# A nanobody against UPF0235 protein A2X36_14410

The binder covered a surface of UPF0235 protein A2X36_14410, from an unclassified Elusimicrobiota bacterium, where the end of a helix met several strands and the target's C-terminal tail. All structures and binding outcomes described here were computed, and none was measured.

Target sequence: MTGVPPRIEAAVFLKLRVHPGSKKDSIAKTGPDRYEISVRAPAENGRANAACLDLLGRELGVPPRSIRLIKGGKSPSKIVEVLQR

Starting nanobody (VHH): QVQLVETGGGLVQAGGSLRLSCAASGRTSSINTMAWFRQAPGTEREFVALILSIGLTRYADSVKGRFVISRDNDKNMAYLQMNSLKSEDTAIYYCGASHSANIRLLRRSEENQYWGQGTQVTVSS

Co-folded model of the target and the binder:
Amino acid sequence: MTGVPPRIEAAVFLKLRVHPGSKKDSIAKTGPDRYEISVRAPAENGRANAACLDLLGRELGVPPRSIRLIKGGKSPSKIVEVLQR
Amino acid sequence: QVQLVETGGGLVQAGGSLRLSCAASGRTSSINTMAWFRQAPGTEREFVALILSIGLTRYADSVKGRFVISRDNDKNMAYLQMNSLKSEDTAIYYCGASHSANIRLLRRSEENQYWGQGTQVTVSS
Repeated sequence: MTGVPPRIEAAVFLKLRVHPGSKKDSIAKTGPDRYEISVRAPAENGRANAACLDLLGRELGVPPRSIRLIKGGKSPSKIVEVLQR
Repeated sequence: QVQLVETGGGLVQAGGSLRLSCAASGRTSSINTMAWFRQAPGTEREFVALILSIGLTRYADSVKGRFVISRDNDKNMAYLQMNSLKSEDTAIYYCGASHSANIRLLRRSEENQYWGQGTQVTVSS
């Protein structure tokens, strides 16, 4: 048996439910890989998406550039990847 | 209301490997982060590795590439695979846990709410 473990860089994917144009910003973990996020930013021009990634980054203690939108750019149901770096 | 018990410590020669386990019991559903810290005599408890329930991991620079943290959420277990051990890895290893998910804050020992009693790891030259 080798003493060297496999490299650990499994992708972390999260499912988000996003509510743009809300009265306040909020974030709550709703399942093992799920968050519900409200942002004051409106949906258009990617502003809600940017605010969402900011809020998630602050929650996890990672910079927003470590979080990539994979799916759902124009949908309230989104999938993001959180980079291990 | 959460109890942590470490196992797997022992004596091992430099260059060897050891696998630590941490079992969490009690009100574990709200635990977000599990972590390993270590403390050598005359030093403060230092961060080793952490893992969030979502799978995000972080390591101290001194152990990167040699140690691997993992967890089994269904069993409320965290593991630390320690490879290429060095004499400076000798310490009591503590399992910690927190409700928080903020990986920057959780590298600080005071940000962890629950601790085990520790398990001794001794690396002989």

Residues are numbered sequentially along each chain, not by an antibody scheme. In the starting model, the binder's CDR2 lay across the strands and tail, with Ile54 against the target's Val12, Leu14 and Leu60, while CDR3 met the helix end. Each variant was built from and compared with the best design up to that point, called the template.

## T57I

After T57I in CDR2, the binder was predicted to bind more tightly. Thr57 had made a backbone hydrogen bond to the target's Gln84. Ile57 kept it and also rested against the target's Glu9. Isoleucine is β-branched like threonine, so it probably preserved the backbone shape while offering more nonpolar surface to the glutamate's methylene groups. This variant became the template.

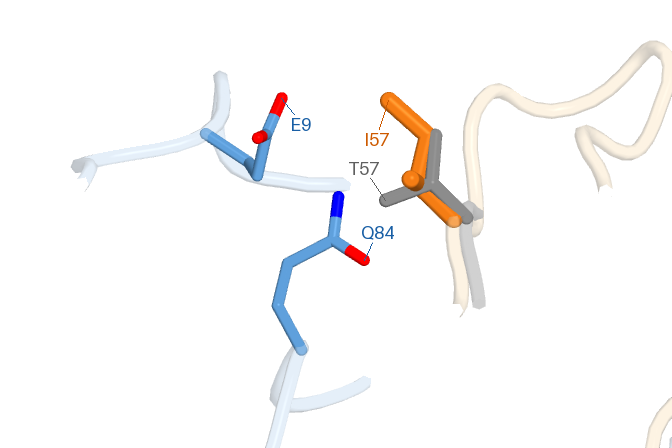
T57I beside the target's Glu9 and Gln84, with the old side chain in gray, the new one in orange and target residues in blue. These views use one predicted model apiece and draw its polar contacts as dashes; the description keeps to bonds found in a majority of the models.

## N32Q

Adding N32Q was expected to make binding tighter. Asn32, in CDR1, had only grazed the target's Lys29, while the longer glutamine brushed Tyr35 as well. Extra reach may have helped, though such light contacts explain little. The replacement was carried forward.

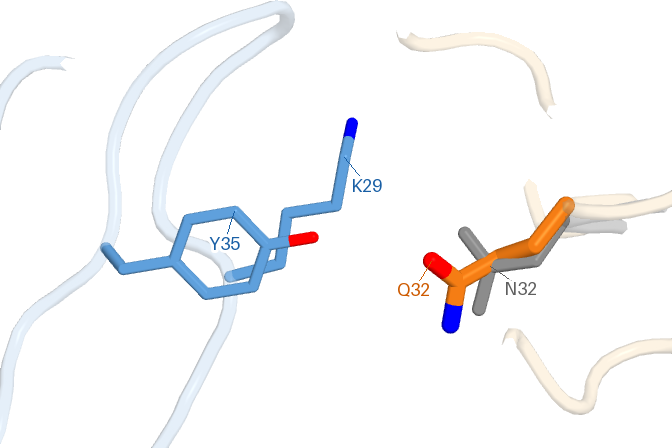
N32Q with the target's Lys29 and Tyr35.

## G55L

According to the model, G55L likely diminished binding greatly. The backbone hydrogen bond from this CDR2 position to the target's Gln84 survived, so the contacts did not account for the loss. The loop may have needed a backbone shape that glycine adopts easily, or lacked room for a side chain. Gly55 stayed.

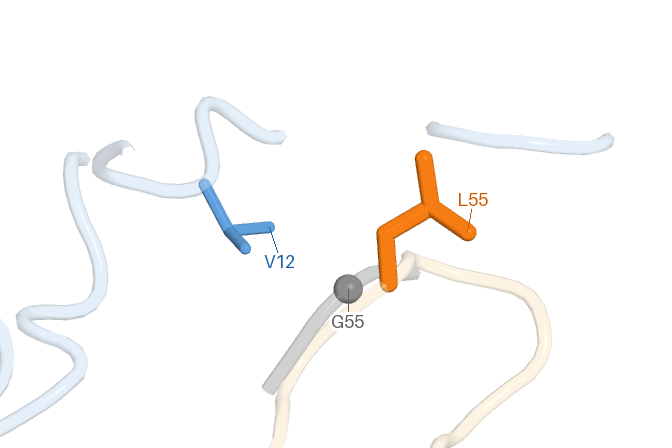
G55L next to the target's Val12.

## R58N

The R58N variant was predicted to lose affinity. The binder's Arg58, in CDR2, had lain against Arg85 at the target's C-terminus, whereas asparagine made no lasting contact, probably because it was too short. The binder's Ile103 also lost touch with the target's Val62. The template was unchanged.

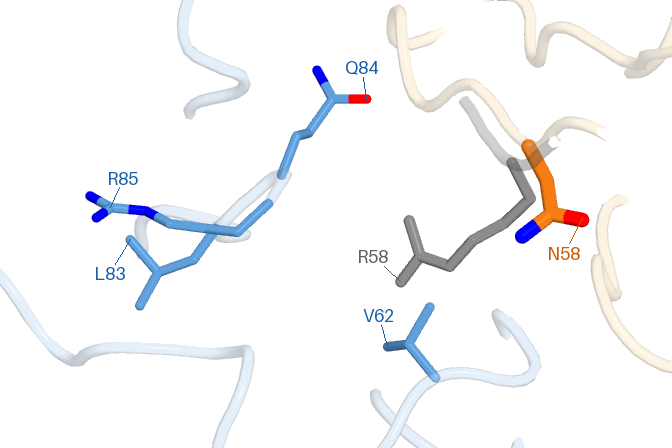
R58N with the target's Val62, Leu83, Gln84 and Arg85.

## S53D

With S53D in CDR2, the binder was predicted to bind more tightly. Ser53 had been hydrogen-bonded to the target's Lys29 in the starting model but only skimmed it in the template. Asp53 formed a salt bridge with that lysine, and the paired charges were the probable source of the gain. The template now carried T57I, N32Q and S53D.

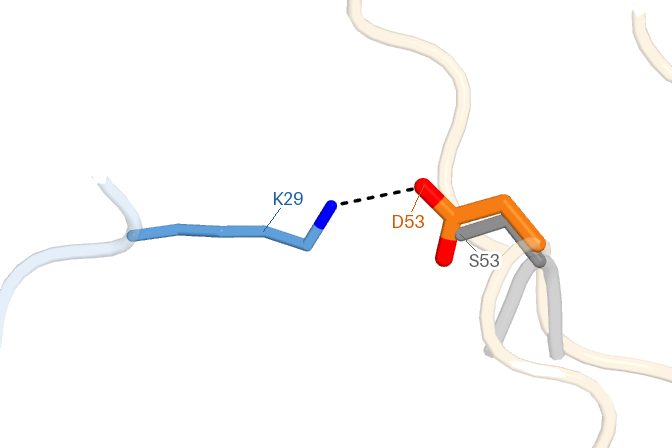
S53D facing the target's Lys29.

## Q113D

Adding Q113D was expected to leave binding about the same. Neither glutamine nor aspartate at this CDR3 position made a sustained contact with the target, so the new charge apparently had no partner. The replacement was not kept.

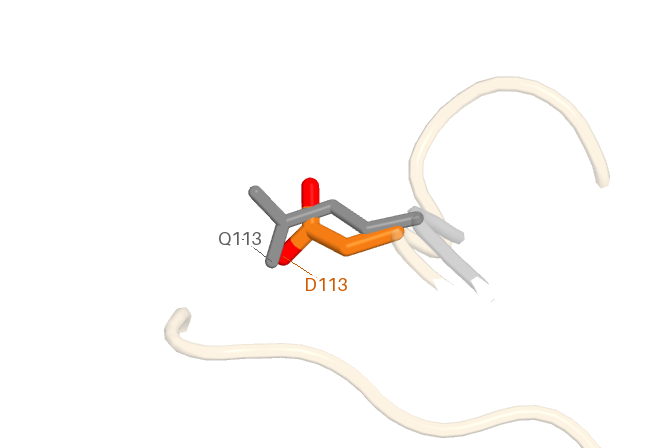
Q113D, with no target residue near enough to be drawn.

## G55Y and I57D

From the model's account, G55Y and I57D together likely weakened binding severely. Both original CDR2 residues had made backbone hydrogen bonds to the target's Gln84, and the variant could not be placed reliably on the target. Tyrosine added bulk where leucine had already fared badly, and aspartate may have been repelled by the target's Glu9. Their effects could not be separated, and both were dropped.

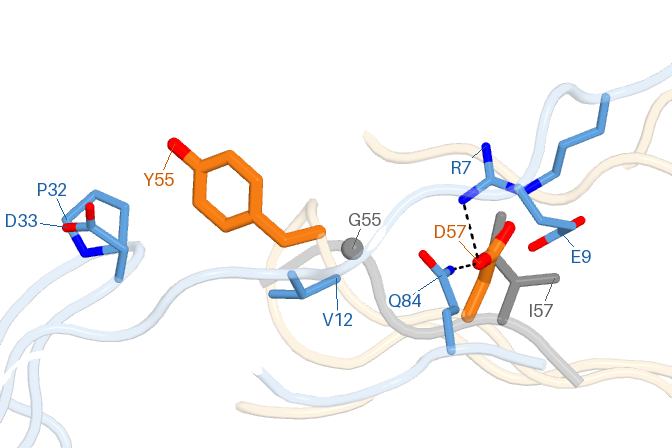
G55Y and I57D with the target's Arg7, Glu9, Val12, Pro32, Asp33 and Gln84.

## N102T

The N102T variant was predicted to lose a great deal of affinity. Asn102, in CDR3, had hydrogen-bonded to the backbone of the target's Arg58, near the helix end. With threonine, the binder's position became uncertain. Carbonyls at a helix end are often free to accept hydrogen bonds, and the shorter, branched threonine probably could not donate one as the amide had. Asn102 was retained.

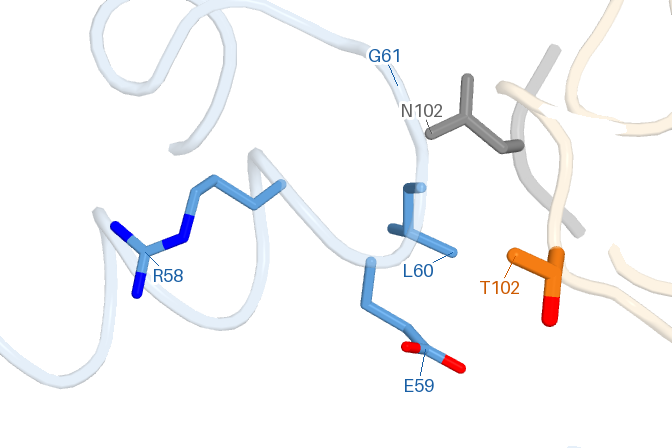
N102T beside the target's Arg58, Glu59, Leu60 and Gly61.

## D53P

After D53P, the binder was predicted to bind far more loosely. The replacement removed the carboxylate that had paired with the target's Lys29, and the model found no dependable arrangement for the complex. Proline also lacks a backbone NH and may have distorted CDR2. The template kept Asp53.

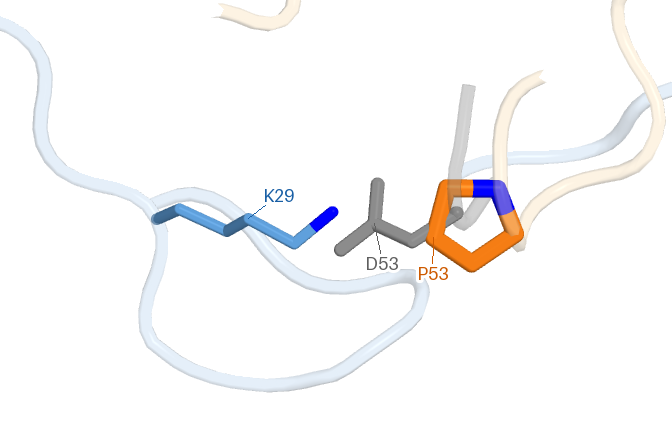
D53P near the target's Lys29.

## A101V

Adding A101V in CDR3 was expected to make binding weaker. Ala101 had sat lightly on the target's Glu59 and Leu60. Valine pressed more fully against both, and the binder's Gln32 gained a hydrogen bond to the target's Lys29. These added contacts did not explain the decline, although a branched side chain may have crowded the helix end. The variant was set aside.

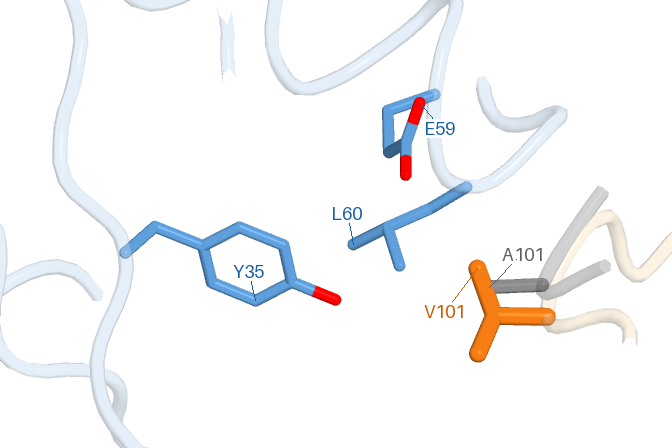
A101V with the target's Tyr35, Glu59 and Leu60.

## D53I

By the model's estimate, D53I likely diminished binding sharply. The salt bridge to the target's Lys29 vanished, isoleucine found no stable contact in its place, and the binder's Ile103 lost the target's Val62. Taken with serine and proline, this suggested that position 53 needed a polar partner for the lysine, preferably a charged one. Asp53 again stayed.

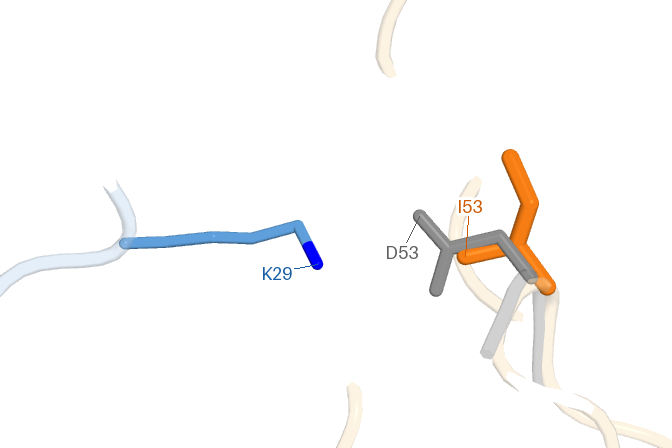
D53I near the target's Lys29.

## L56Y

The L56Y variant was predicted to lose much of its affinity. Leu56, in CDR2, had nestled against the target's Val82. Tyrosine spread over the target's Val12, Val62, Val82 and Gln84 and hydrogen-bonded to the backbone of Leu83, but the binder's Arg104 lost its contact with the target's Gly61. The ring may have been too large to fit without disturbing CDR3. It was not adopted.

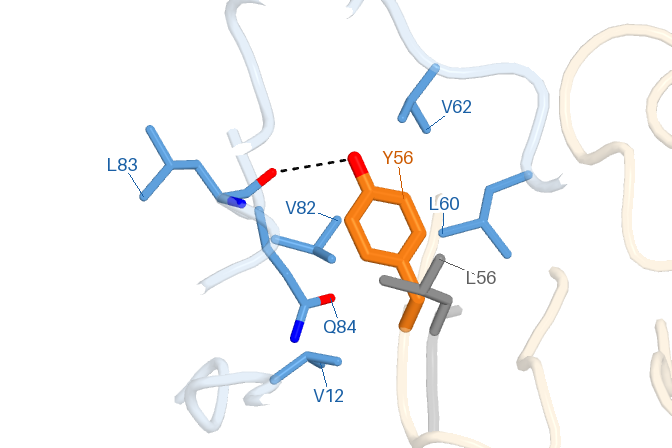
L56Y among the target's Val12, Leu60, Val62, Val82, Leu83 and Gln84.

## L56I and A101G

After L56I and A101G, the binder was predicted to bind more loosely. Ile56 touched the target's Val12 as well as Val82, and Gly101 stayed in faint contact with Glu59 and Leu60, as alanine had. The binder's Asn102 gained contact with the target's Leu60. Nothing here accounted for the loss, which could have come from altered branching at position 56, a more flexible CDR3, or both. Neither replacement was kept.

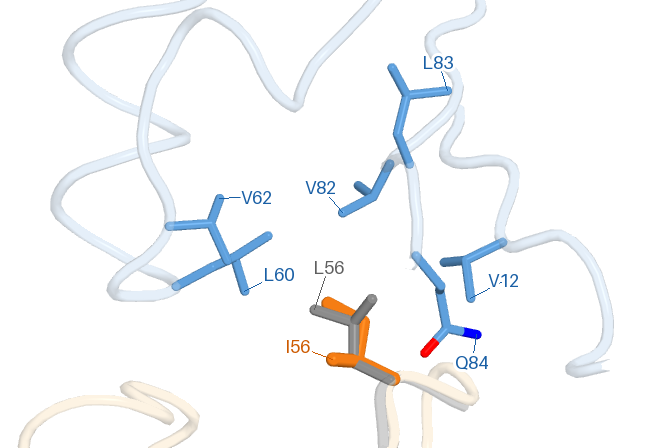
L56I with the target's Val12, Leu60, Val62, Val82, Leu83 and Gln84.

## R58Y

Adding R58Y was expected to make binding much weaker. In this template, the binder's Arg58 had run loosely along the target's Val62, Leu83, Gln84 and Arg85. Tyrosine held none of these contacts, and the backbone hydrogen bond from the binder's Gly55 to Gln84 disappeared. Like asparagine, it probably lacked the flexible reach needed to follow the tail. Arginine remained.

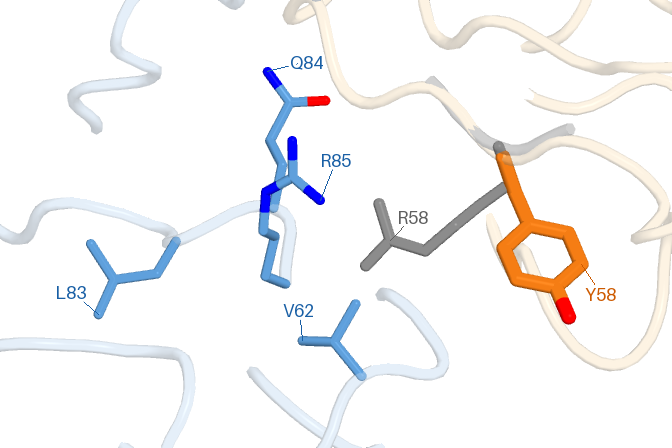
R58Y with the target's Val62, Leu83, Gln84 and Arg85.

## N102M

Going by the model, N102M likely diminished binding by a wide margin. Methionine lay against the target's Arg58 and Glu59 but could not supply asparagine's hydrogen bond to the Arg58 backbone. The binder's Ile103 and Arg104 also lost the target's Val62 and Gly61, respectively. As with threonine, the result suggested that the amide anchored CDR3. The template stood.

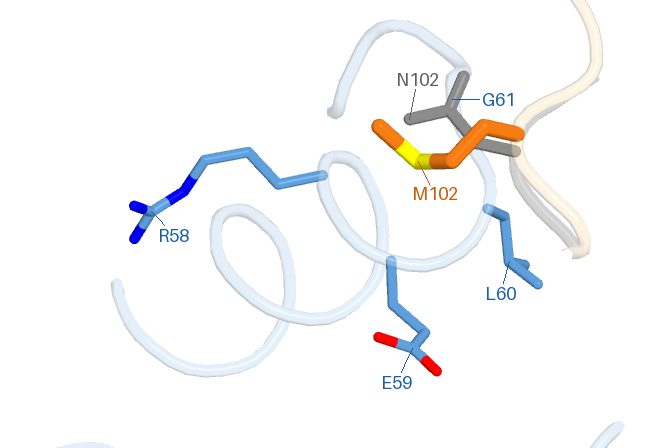
N102M beside the target's Arg58, Glu59, Leu60 and Gly61.

## L56G

The L56G variant was predicted to suffer a large loss of affinity. Glycine removed the side chain that had met the target's Val82, and the model could no longer settle on a placement for the binder. Since tyrosine had also done poorly, this nonpolar patch seemed to suit a residue of intermediate size. Leu56 was kept.

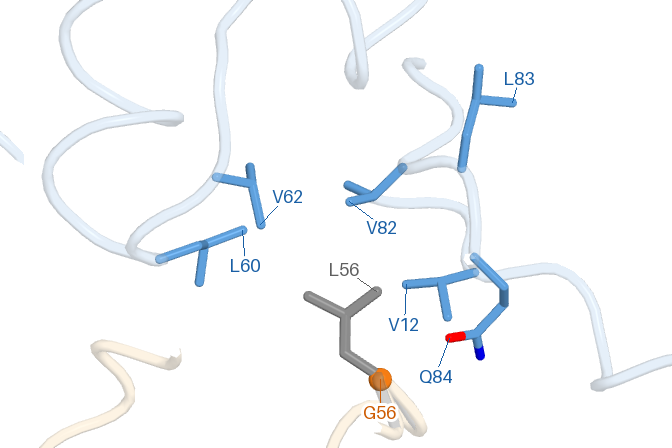
L56G, laid onto the template's pose, with the target's Val12, Leu60, Val62, Val82, Leu83 and Gln84.

## I103V and S109P

After I103V and S109P, both in CDR3, the binder was predicted to bind more tightly. Val103 kept isoleucine's backbone-to-backbone hydrogen bond with the target's Leu60 but no longer reached Val62, and the binder's Arg104 lost Gly61. Position 109 had no persistent target contact as serine or proline. The contacts therefore did not explain the gain. Proline may have stiffened the loop, but neither replacement was tested alone. Both were carried forward.

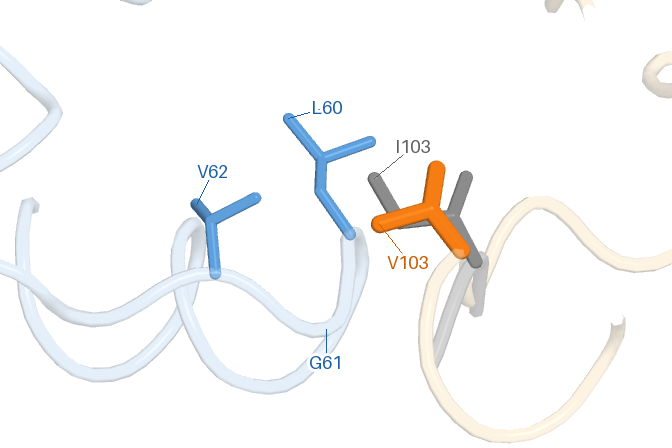
I103V with the target's Leu60, Gly61 and Val62.

## The resulting design

The best design combined N32Q, S53D, T57I, I103V and S109P. It was predicted to bind far more tightly than the starting nanobody, and its interface was modelled with confidence.

Final sequence: QVQLVETGGGLVQAGGSLRLSCAASGRTSSIQTMAWFRQAPGTEREFVALILDIGLIRYADSVKGRFVISRDNDKNMAYLQMNSLKSEDTAIYYCGASHSANVRLLRRPEENQYWGQGTQVTVSS

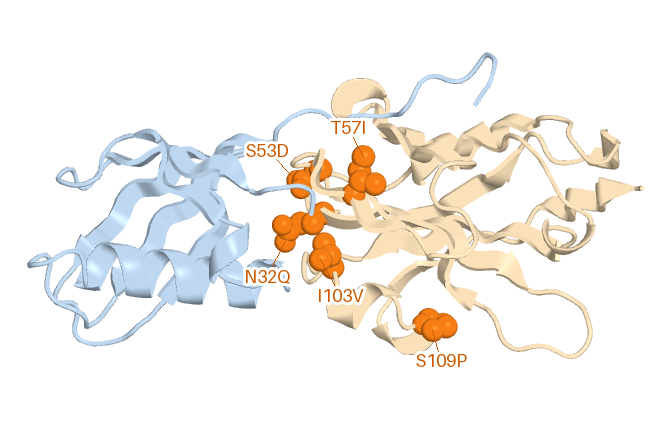
The whole final complex, with the target in pale blue, the binder in pale orange and the side chains that differ from the start as orange spheres.

## What the target wanted from a binder

In CDR2, the predictions favored aspartate at position 53 to pair with the target's Lys29, with CDR1's Gln32 resting on the same lysine. The target's nonpolar patch was covered by the binder's Ile54, which was never varied, and by Leu56, the best residue tried opposite Val82. The models preferred glycine at 55, isoleucine at 57 and a long, flexible arginine at 58, all hydrogen-bonded to the target's Gln84 in the final complex.

In CDR3, they favored a small alanine at 101 and an asparagine at 102 to bond with the backbone of the target's Arg58. Position 103 made a backbone hydrogen bond to the target's Leu60 as either isoleucine or valine, with valine preferred in the company of Pro109.

The predictions argued against nonpolar residues at 53, bulk at 55 or 101, an aromatic ring at 56 or 58, removing the side chain at 56 or shortening it at 58, and giving up the amide at 102. Extra contact alone, as with Tyr56 and Val101, did not bring tighter predicted binding.